# Design review: an antibody Fv against a bacterial polymerase/histidinol phosphatase N-terminal domain-containing protein

Target sequence: MVYDFHTHTLLSDGEFSPIELIRRALVNNYRAIALTDHASLGELPRIIQETTEACALARSHWNIFAIPGIELTHVPAYAIAEAAKKAKELGAWIVVVHGERE

Starting Fv, numbered sequentially along each chain: VH: EVQLVQSGGGLVQPGRSLRLSCTASGFDFSFFYMSWVRQAPGKGLEWVGFIDDAADGYTTEYAASVKGRFTISRDDSKSIAYLQMNSLKTEDTAVYYCTRLTLVSAYWGQGTLVTVSS VL: DVVMTQSPLSLPVTPGEPASISCRSSQSVEEVFGYPRLDWYLQKPGQSPQLLIYLASFRASGVPDRFSGSGSGTDFTLKISRVEAEDVGVYYCMQKTEDYRATFGPGTKVDIK

Predicted complex (target, then binder):
Amino acid sequence: MVYDFHTHTLLSDGEFSPIELIRRALVNNYRAIALTDHASLGELPRIIQETTEACALARSHWNIFAIPGIELTHVPAYAIAEAAKKAKELGAWIVVVHGERE
Amino acid sequence: EVQLVQSGGGLVQPGRSLRLSCTASGFDFSFFYMSWVRQAPGKGLEWVGFIDDAADGYTTEYAASVKGRFTISRDDSKSIAYLQMNSLKTEDTAVYYCTRLTLVSAYWGQGTLVTVSS
Amino acid sequence: DVVMTQSPLSLPVTPGEPASISCRSSQSVEEVFGYPRLDWYLQKPGQSPQLLIYLASFRASGVPDRFSGSGSGTDFTLKISRVEAEDVGVYYCMQKTEDYRATFGPGTKVDIK
Repeated sequence: MVYDFHTHTLLSDGEFSPIELIRRALVNNYRAIALTDHASLGELPRIIQETTEACALARSHWNIFAIPGIELTHVPAYAIAEAAKKAKELGAWIVVVHGERE
Repeated sequence: EVQLVQSGGGLVQPGRSLRLSCTASGFDFSFFYMSWVRQAPGKGLEWVGFIDDAADGYTTEYAASVKGRFTISRDDSKSIAYLQMNSLKTEDTAVYYCTRLTLVSAYWGQGTLVTVSS
Repeated sequence: DVVMTQSPLSLPVTPGEPASISCRSSQSVEEVFGYPRLDWYLQKPGQSPQLLIYLASFRASGVPDRFSGSGSGTDFTLKISRVEAEDVGVYYCMQKTEDYRATFGPGTKVDIK
């Protein structure tokens, strides 16, 4: 079984729309994928909403565990814990903390 | 609307065979593995086995209690899953359910009674 | 082979009161992205089982928020904050493996006193 915990779509710096990325993962025999686009604080609601909708649609049509997430990017170190909590409240199932500091 | 409609079943003598069918609608059957679960009268639920989709080569696995006697198959063109039960024993008496299970959802057929009795 | 147990096996309740059902696995339940592959089902009298909780803590579509699940590793709990008459039936926990094998607990019969 193949998992990918850390992926990016056109919502940030990836090449594919959320649903197309999930479909490509399915074709490559992935059973689970997390959509974890780069996000700053202002982008959280939009990115989480769009990945949530794409993941739910994919799960309704295909046997793949697709979950919405984000990768916190350009978030000041002192705000990371609160931003991660906000992302979870907005519906992210996984939060990746990028090594970047501002 | 996702539906799983079961057919087959009935009363059979020990040693005989029976085939159950599960017709799926409301979703693309070819993308999902299908499972069978049974429930003996007055007892709990027991997993029987599954059949995977074409992308994973239609692989099957079975519970030890039925392995070698039961065969799960599917016809994706008709959206039907099958349970072939050979060499039936009285302990195989149960309601048999077909299911579509994922990590986040479950759909169950209405159940089909199989009674194995002399 | 994974063995699942449940406690209690029989749970008489009064409507409006809370209920709690325990599920224990003989082996640590497998996870996906840190979420345990542990489901809860309700089988109402005369019906097929229905999914209540998946991945230990997520409510299935249409399930009231009085149902909640928790746990990790080998120990899991289903709670009903205020039991209603339509909650009568048998509750099963079920663990799943990465290769789609599944094991049900023995069931907990919830009935009105």

All structures and binding changes described here were predicted computationally, not measured.

## CDR-H1, CDR-H3 and CDR-L2

The first variant, VH F31I with VL F58Y, ranked lower than the starting sequence. VH F31 had packed against target L26 and W62, and VL F58 against target W93. The edits removed one aromatic ring and added a hydroxyl to the other, but the variant could not be placed reliably on the target, so neither could be singled out.

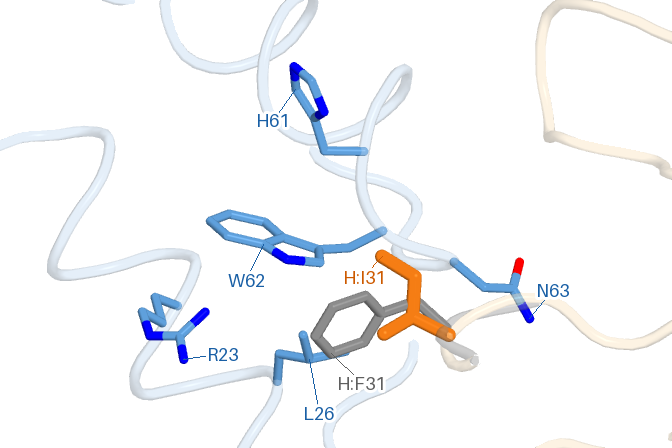
VH F31I overlaid on the parent's pose near target L26, W62 and N63, with the old side chain gray, the new one orange and target residues blue. Throughout, dashed lines are the polar contacts of just the one model drawn; a bond that most other predictions lack is treated as absent in the text.

VH R100L with VL F58M was also predicted to weaken binding. VH R100 had only grazed target S60, while VL F58 had rested on target W93. Losing that ring may have mattered, but the binding geometry was again uncertain, and a charge was removed at the same time. The start remained the parent sequence.

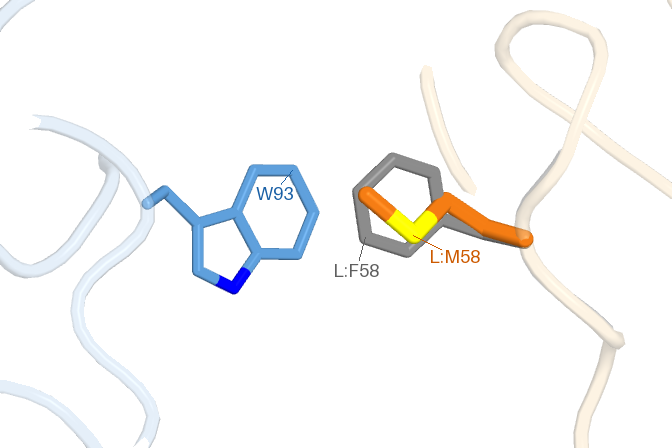
VL F58M beside target W93, overlaid on the parent's pose.

## CDR-H2 and target N29 and R31

VH D56A was predicted to strengthen binding greatly and became the parent sequence. The aspartate had brushed target N29 and R31, and the alanine made no persistent contact, so no new interaction explained the gain. Possibly the carboxylate had given up some contact with water without forming a good salt bridge in return.

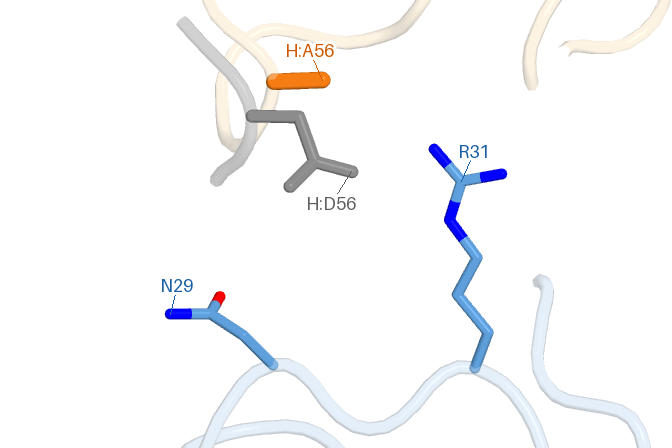
VH D56A near target N29 and R31.

## The loops around target N63 and W93

VH F32Y with VL Y35L ranked far lower than the new parent sequence. VH F32 had lain against target H61, W62 and N63, while VL Y35 had packed on target W93 and hydrogen-bonded to its backbone. Both aromatic contacts were altered together, and no dependable model of the complex emerged to separate their effects.

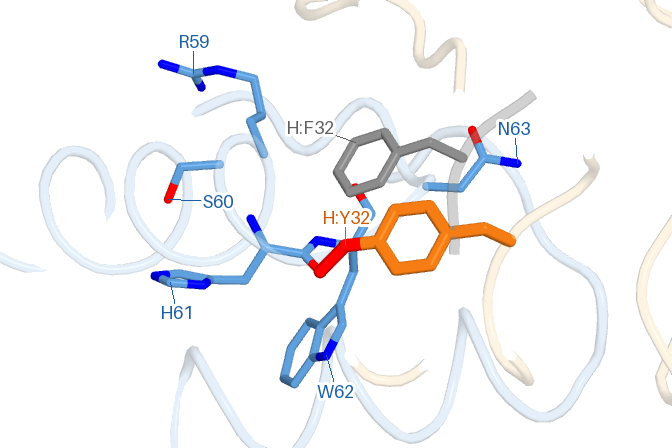
VH F32Y beside target residues R59 to N63.

The modelled interaction got weaker with VH T102S and VL Y100S. VL Y100 had packed against target R31 and hydrogen-bonded to target N63, which VH T102 had only skimmed. Neither serine held a contact. The tyrosine was the likelier loss, since serine offers a hydroxyl with much less reach, though that edit was not tested alone.

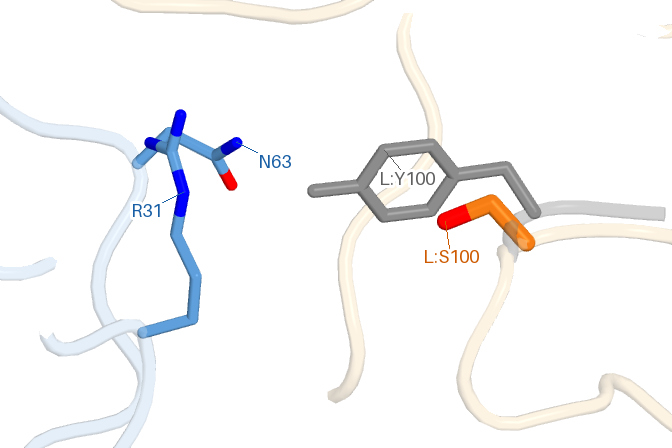
VL Y100S near target R31 and N63.

## CDR-L3 and CDR-L1 near target Y3

VL E98D left predicted binding essentially unchanged and was not kept. In this parent sequence the glutamate hydrogen-bonded to target Y3, and the aspartate did the same, suggesting that the shorter acid could still reach its partner.

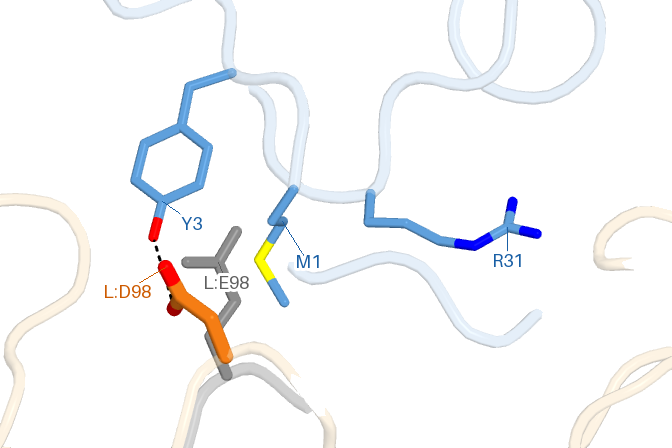
VL E98D near target M1, Y3 and R31.

VL Y35F/R37M was predicted to stabilize the complex, and both edits were carried forward. VL F35 gave up the tyrosine's hydrogen bond to the backbone of target W93, but still packed on that residue and now also met target F65. VL M37 lost the arginine's hydrogen bond to target Y3 and found no lasting contact, and VL L55 lost its packing on target W93. This aromatic patch may prefer nonpolar neighbours to polar groups that must shed water, although the share of each edit was unknown.

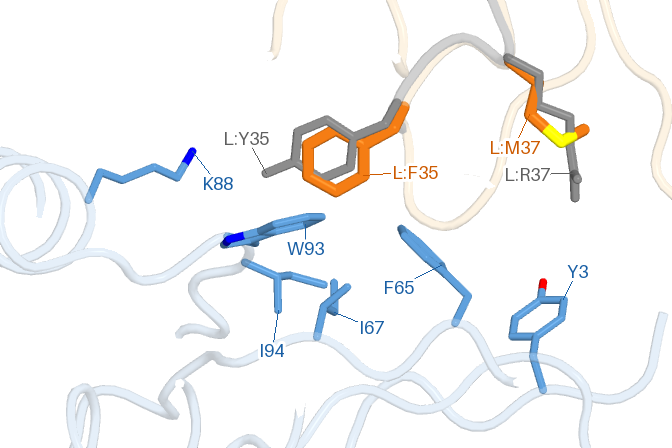
VL Y35F/R37M near target Y3, F65, I67 and W93.

## The VH loops along target L26 to R31 and R59 to F65

VH A56D/S105Q was expected to be a weaker binder. Neither original residue had a steady contact; the restored aspartate grazed target N29, and the glutamine grazed target R59. Such light touches explained little, but the result agreed with the earlier preference for alanine at VH 56. The glutamine may also have contributed.

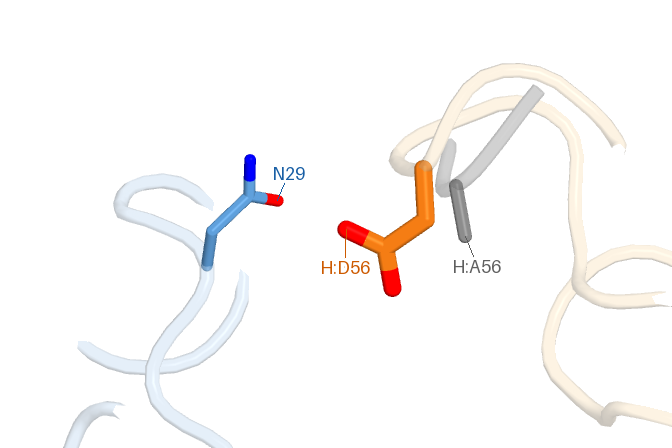
VH A56D near target N29.

VH F32Y, now alone, was predicted to weaken binding sharply. Where phenylalanine had packed on target H61, W62 and N63, tyrosine retained only N63, and the backbone hydrogen bond between VH F31 and target N63 disappeared. New packing of VH T102 on target N63 and VH L103 on target M1 did not compensate. The site appeared to accommodate the extra hydroxyl poorly.

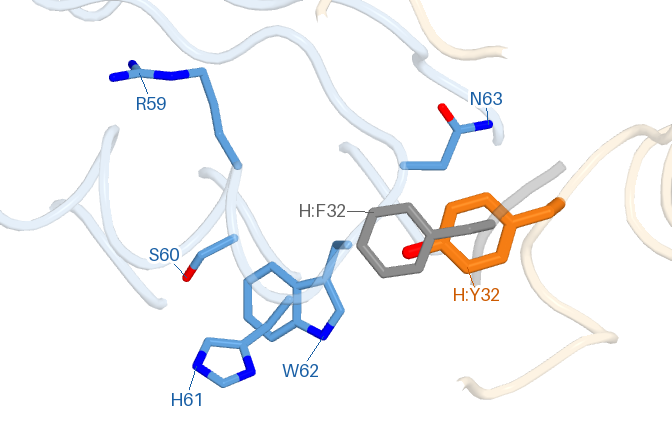
VH F32Y beside target H61, W62 and N63.

VH A55Q/L103Q ranked higher and became the parent sequence. VH A55 had made no consistent contact, whereas the longer glutamine hydrogen-bonded to the backbone of target L26 and to target N29. VH Q103 packed on target F65 as the leucine had. The new hydrogen bonds, well suited to an amide that can both donate and accept, were the most plausible source of the gain, but neither edit was isolated.

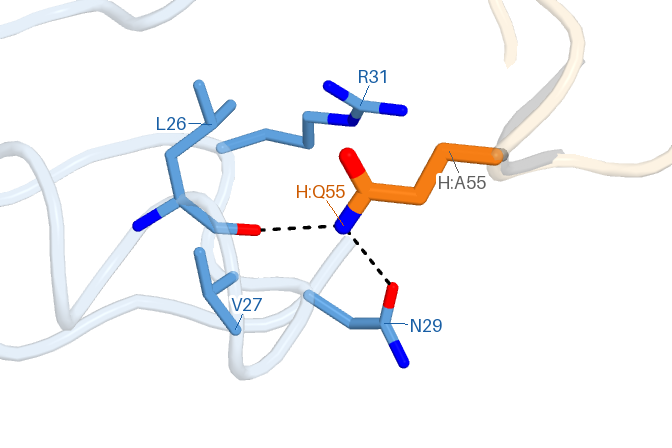
VH A55Q near target L26, V27, N29 and R31.

VH D53E ranked about level with the parent sequence and was set aside. The aspartate had lightly touched target R31, and the glutamate lightly touched target N63 instead. Lengthening the acid seemed only to exchange one marginal contact for another.

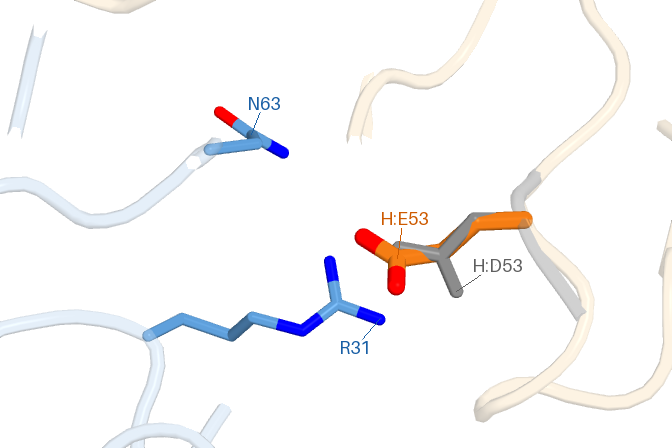
VH D53E near target R31 and N63.

VH F31T was predicted to destabilize the complex. The phenylalanine had packed on target L26 and W62 while its backbone hydrogen-bonded to that of target N63. Threonine merely brushed target H61, W62 and N63, and VH Y33 also lost its packing on target N63. A small polar side chain probably could not span the hydrophobic surface or keep the loop seated.

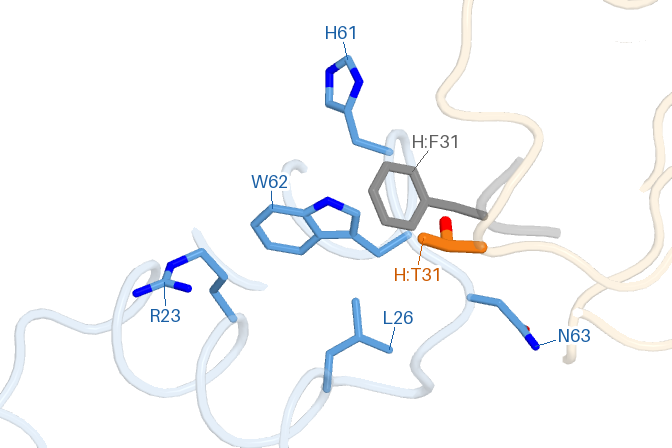
VH F31T near target L26, H61, W62 and N63.

## CDR-L2 and CDR-L3 at target W93 and M1

VL F58H/E98A made no appreciable difference to predicted binding, and the parent sequence stood. VL H58 packed on target W93 as the phenylalanine had, and VL A98 kept the glutamate's packing on target M1. Unless the effects cancelled, a smaller aromatic ring sufficed at VL 58 and the charge at VL 98 was dispensable.

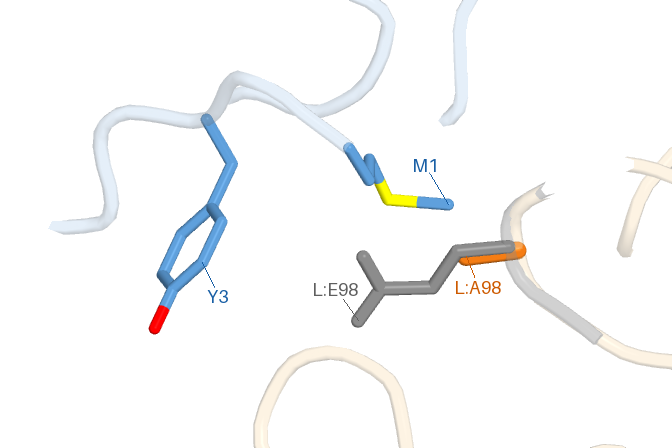
VL E98A near target M1 and Y3.

## CDR-H3, CDR-H1 and CDR-L1 along target R59 to I67

With VH V104W, the modelled interaction got weaker. Valine had packed on target R59, F65 and W93. Tryptophan left target W93, packed on target R59, N63, I64 and F65, and hydrogen-bonded to the R59 backbone. Its neighbours fared worse: VH F31 lost its backbone hydrogen bond to target N63, VH Y33 its packing on that residue, and VH Q103 its packing on target F65. The bulky ring probably made room for itself by displacing them.

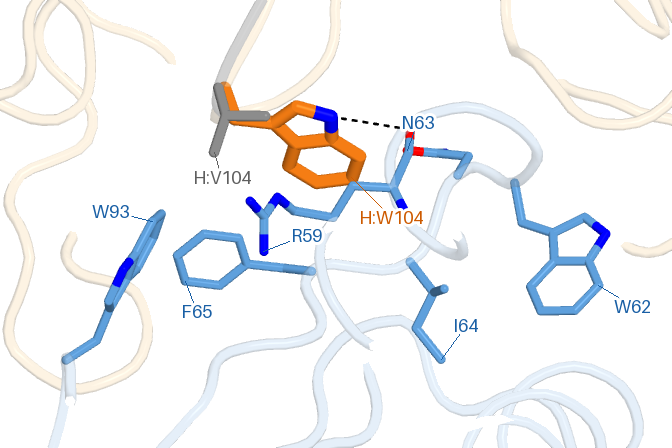
VH V104W among target R59, N63, I64, F65 and W93.

VH F32K ranked lower. Lysine hydrogen-bonded to the backbones of target R59 and W62 but did not reproduce the ring's packing on target H61, W62 and N63. VH Y33 also came away from target N63, and VL F35 from target F65. Hydrogen bonds from a flexible, charged side chain seemed a poor substitute for a flat nonpolar surface.

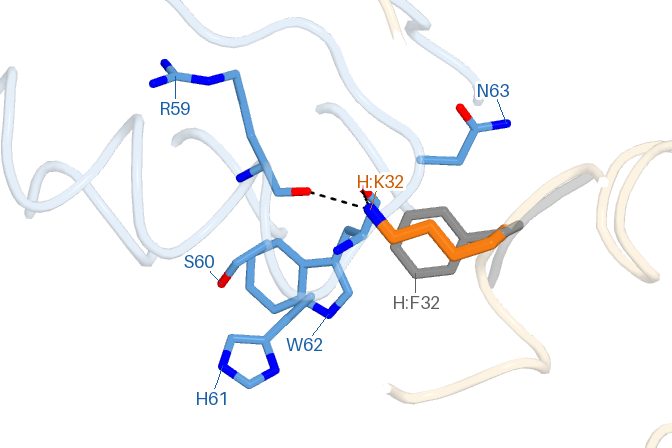
VH F32K beside target R59, H61, W62 and N63.

VL F33W/F35D was expected to be a much weaker binder. VL F33 had nestled among target Y3, D4, F5, A32, I33, A34, F65 and I67, and VL F35 had lain against target F65 and W93. The variant's position on the target was too uncertain to assign contacts. Tryptophan may have overfilled a largely hydrophobic site, aspartate may have put a charge against aromatic rings, or both.

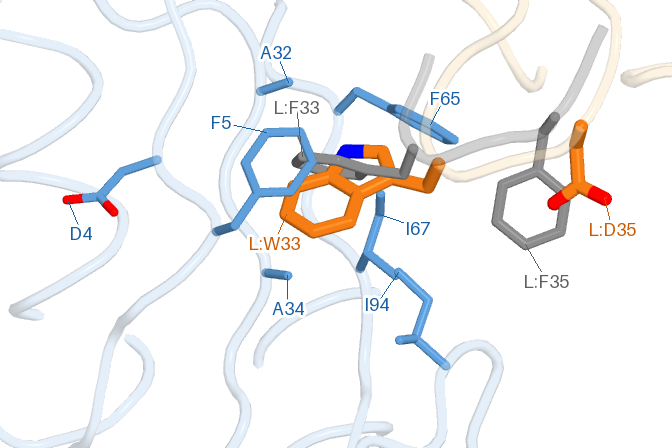
VL F33W/F35D near target F5, A32, A34, F65 and I67.

VH F32Y/Y33R was predicted to destabilize the complex severely. VH Y32 kept the packing on target H61, W62 and N63 and added hydrogen bonds to the H61 and W62 backbones. VH R33, however, only grazed target N63, where the tyrosine had packed, and VL Y100 lost its hydrogen bond to that residue. The contacts did not fully explain so large a drop, and the arginine could not be assigned the blame, since VH F32Y had ranked far lower alone.

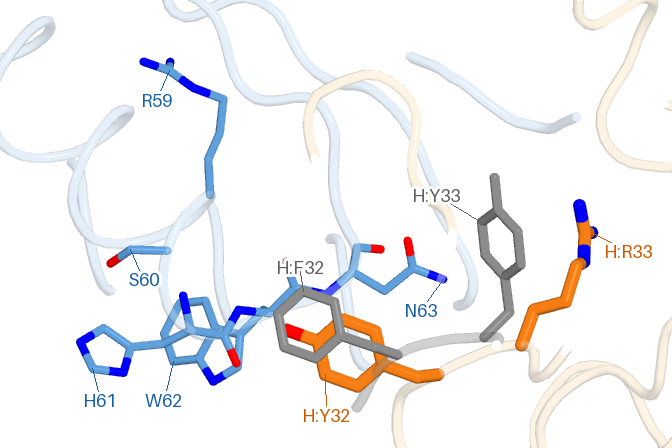
VH F32Y/Y33R beside target residues R59 to N63.

## The whole interface

The best design combined VH A55Q/D56A/L103Q with VL Y35F/R37M. It ranked far higher than the start, and its interface was predicted with confidence.

Final sequence: VH: EVQLVQSGGGLVQPGRSLRLSCTASGFDFSFFYMSWVRQAPGKGLEWVGFIDDAQAGYTTEYAASVKGRFTISRDDSKSIAYLQMNSLKTEDTAVYYCTRLTQVSAYWGQGTLVTVSS VL: DVVMTQSPLSLPVTPGEPASISCRSSQSVEEVFGFPMLDWYLQKPGQSPQLLIYLASFRASGVPDRFSGSGSGTDFTLKISRVEAEDVGVYYCMQKTEDYRATFGPGTKVDIK

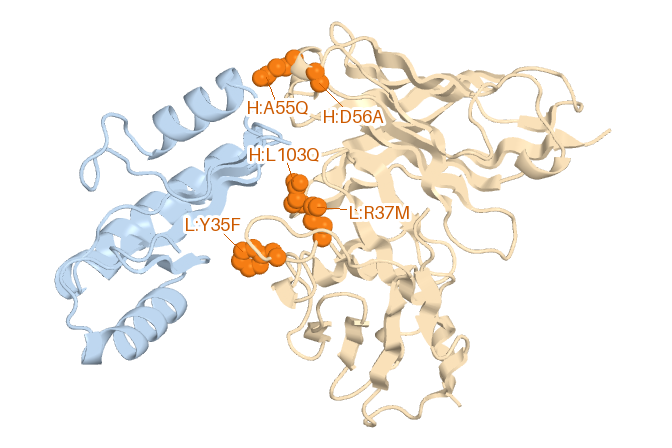
The final complex, with the target pale blue, the binder pale orange and side chains that differ from the start as orange spheres.

The predictions favored aromatic packing on two neighbouring parts of the target. On the VH side, F31 covered target L26 and W62, F32 lay along target H61 to N63, and Y33 packed on target N63. Single edits supported phenylalanine at both VH 31 and VH 32. Target N63 also hydrogen-bonded to the VH F31 backbone and to VL Y100, and variants that lost either bond ranked lower.

On the VL side, F33 made the broadest contact, across the target's strands, while F35 joined VH V104 against target F65 and W93. The predictions favored nonpolar side chains of moderate size here, with methionine at VL 37 and phenylalanine or histidine at VL 58, although the evidence for these VL positions came from paired edits. In CDR-H2 they favored alanine at VH 56 and, less certainly, a glutamine at VH 55 long enough to hydrogen-bond to target L26 and N29. VH 53 and VL 98 tolerated the edits tried.

The predictions argued against aspartate at VH 56, threonine at VH 31, tyrosine or lysine at VH 32, tryptophan at VH 104, and the combination of extra bulk at VL 33 with a charge at VL 35. Added hydrogen bonds accompanied better predicted binding only when the existing contacts around target N63 and F65 were preserved.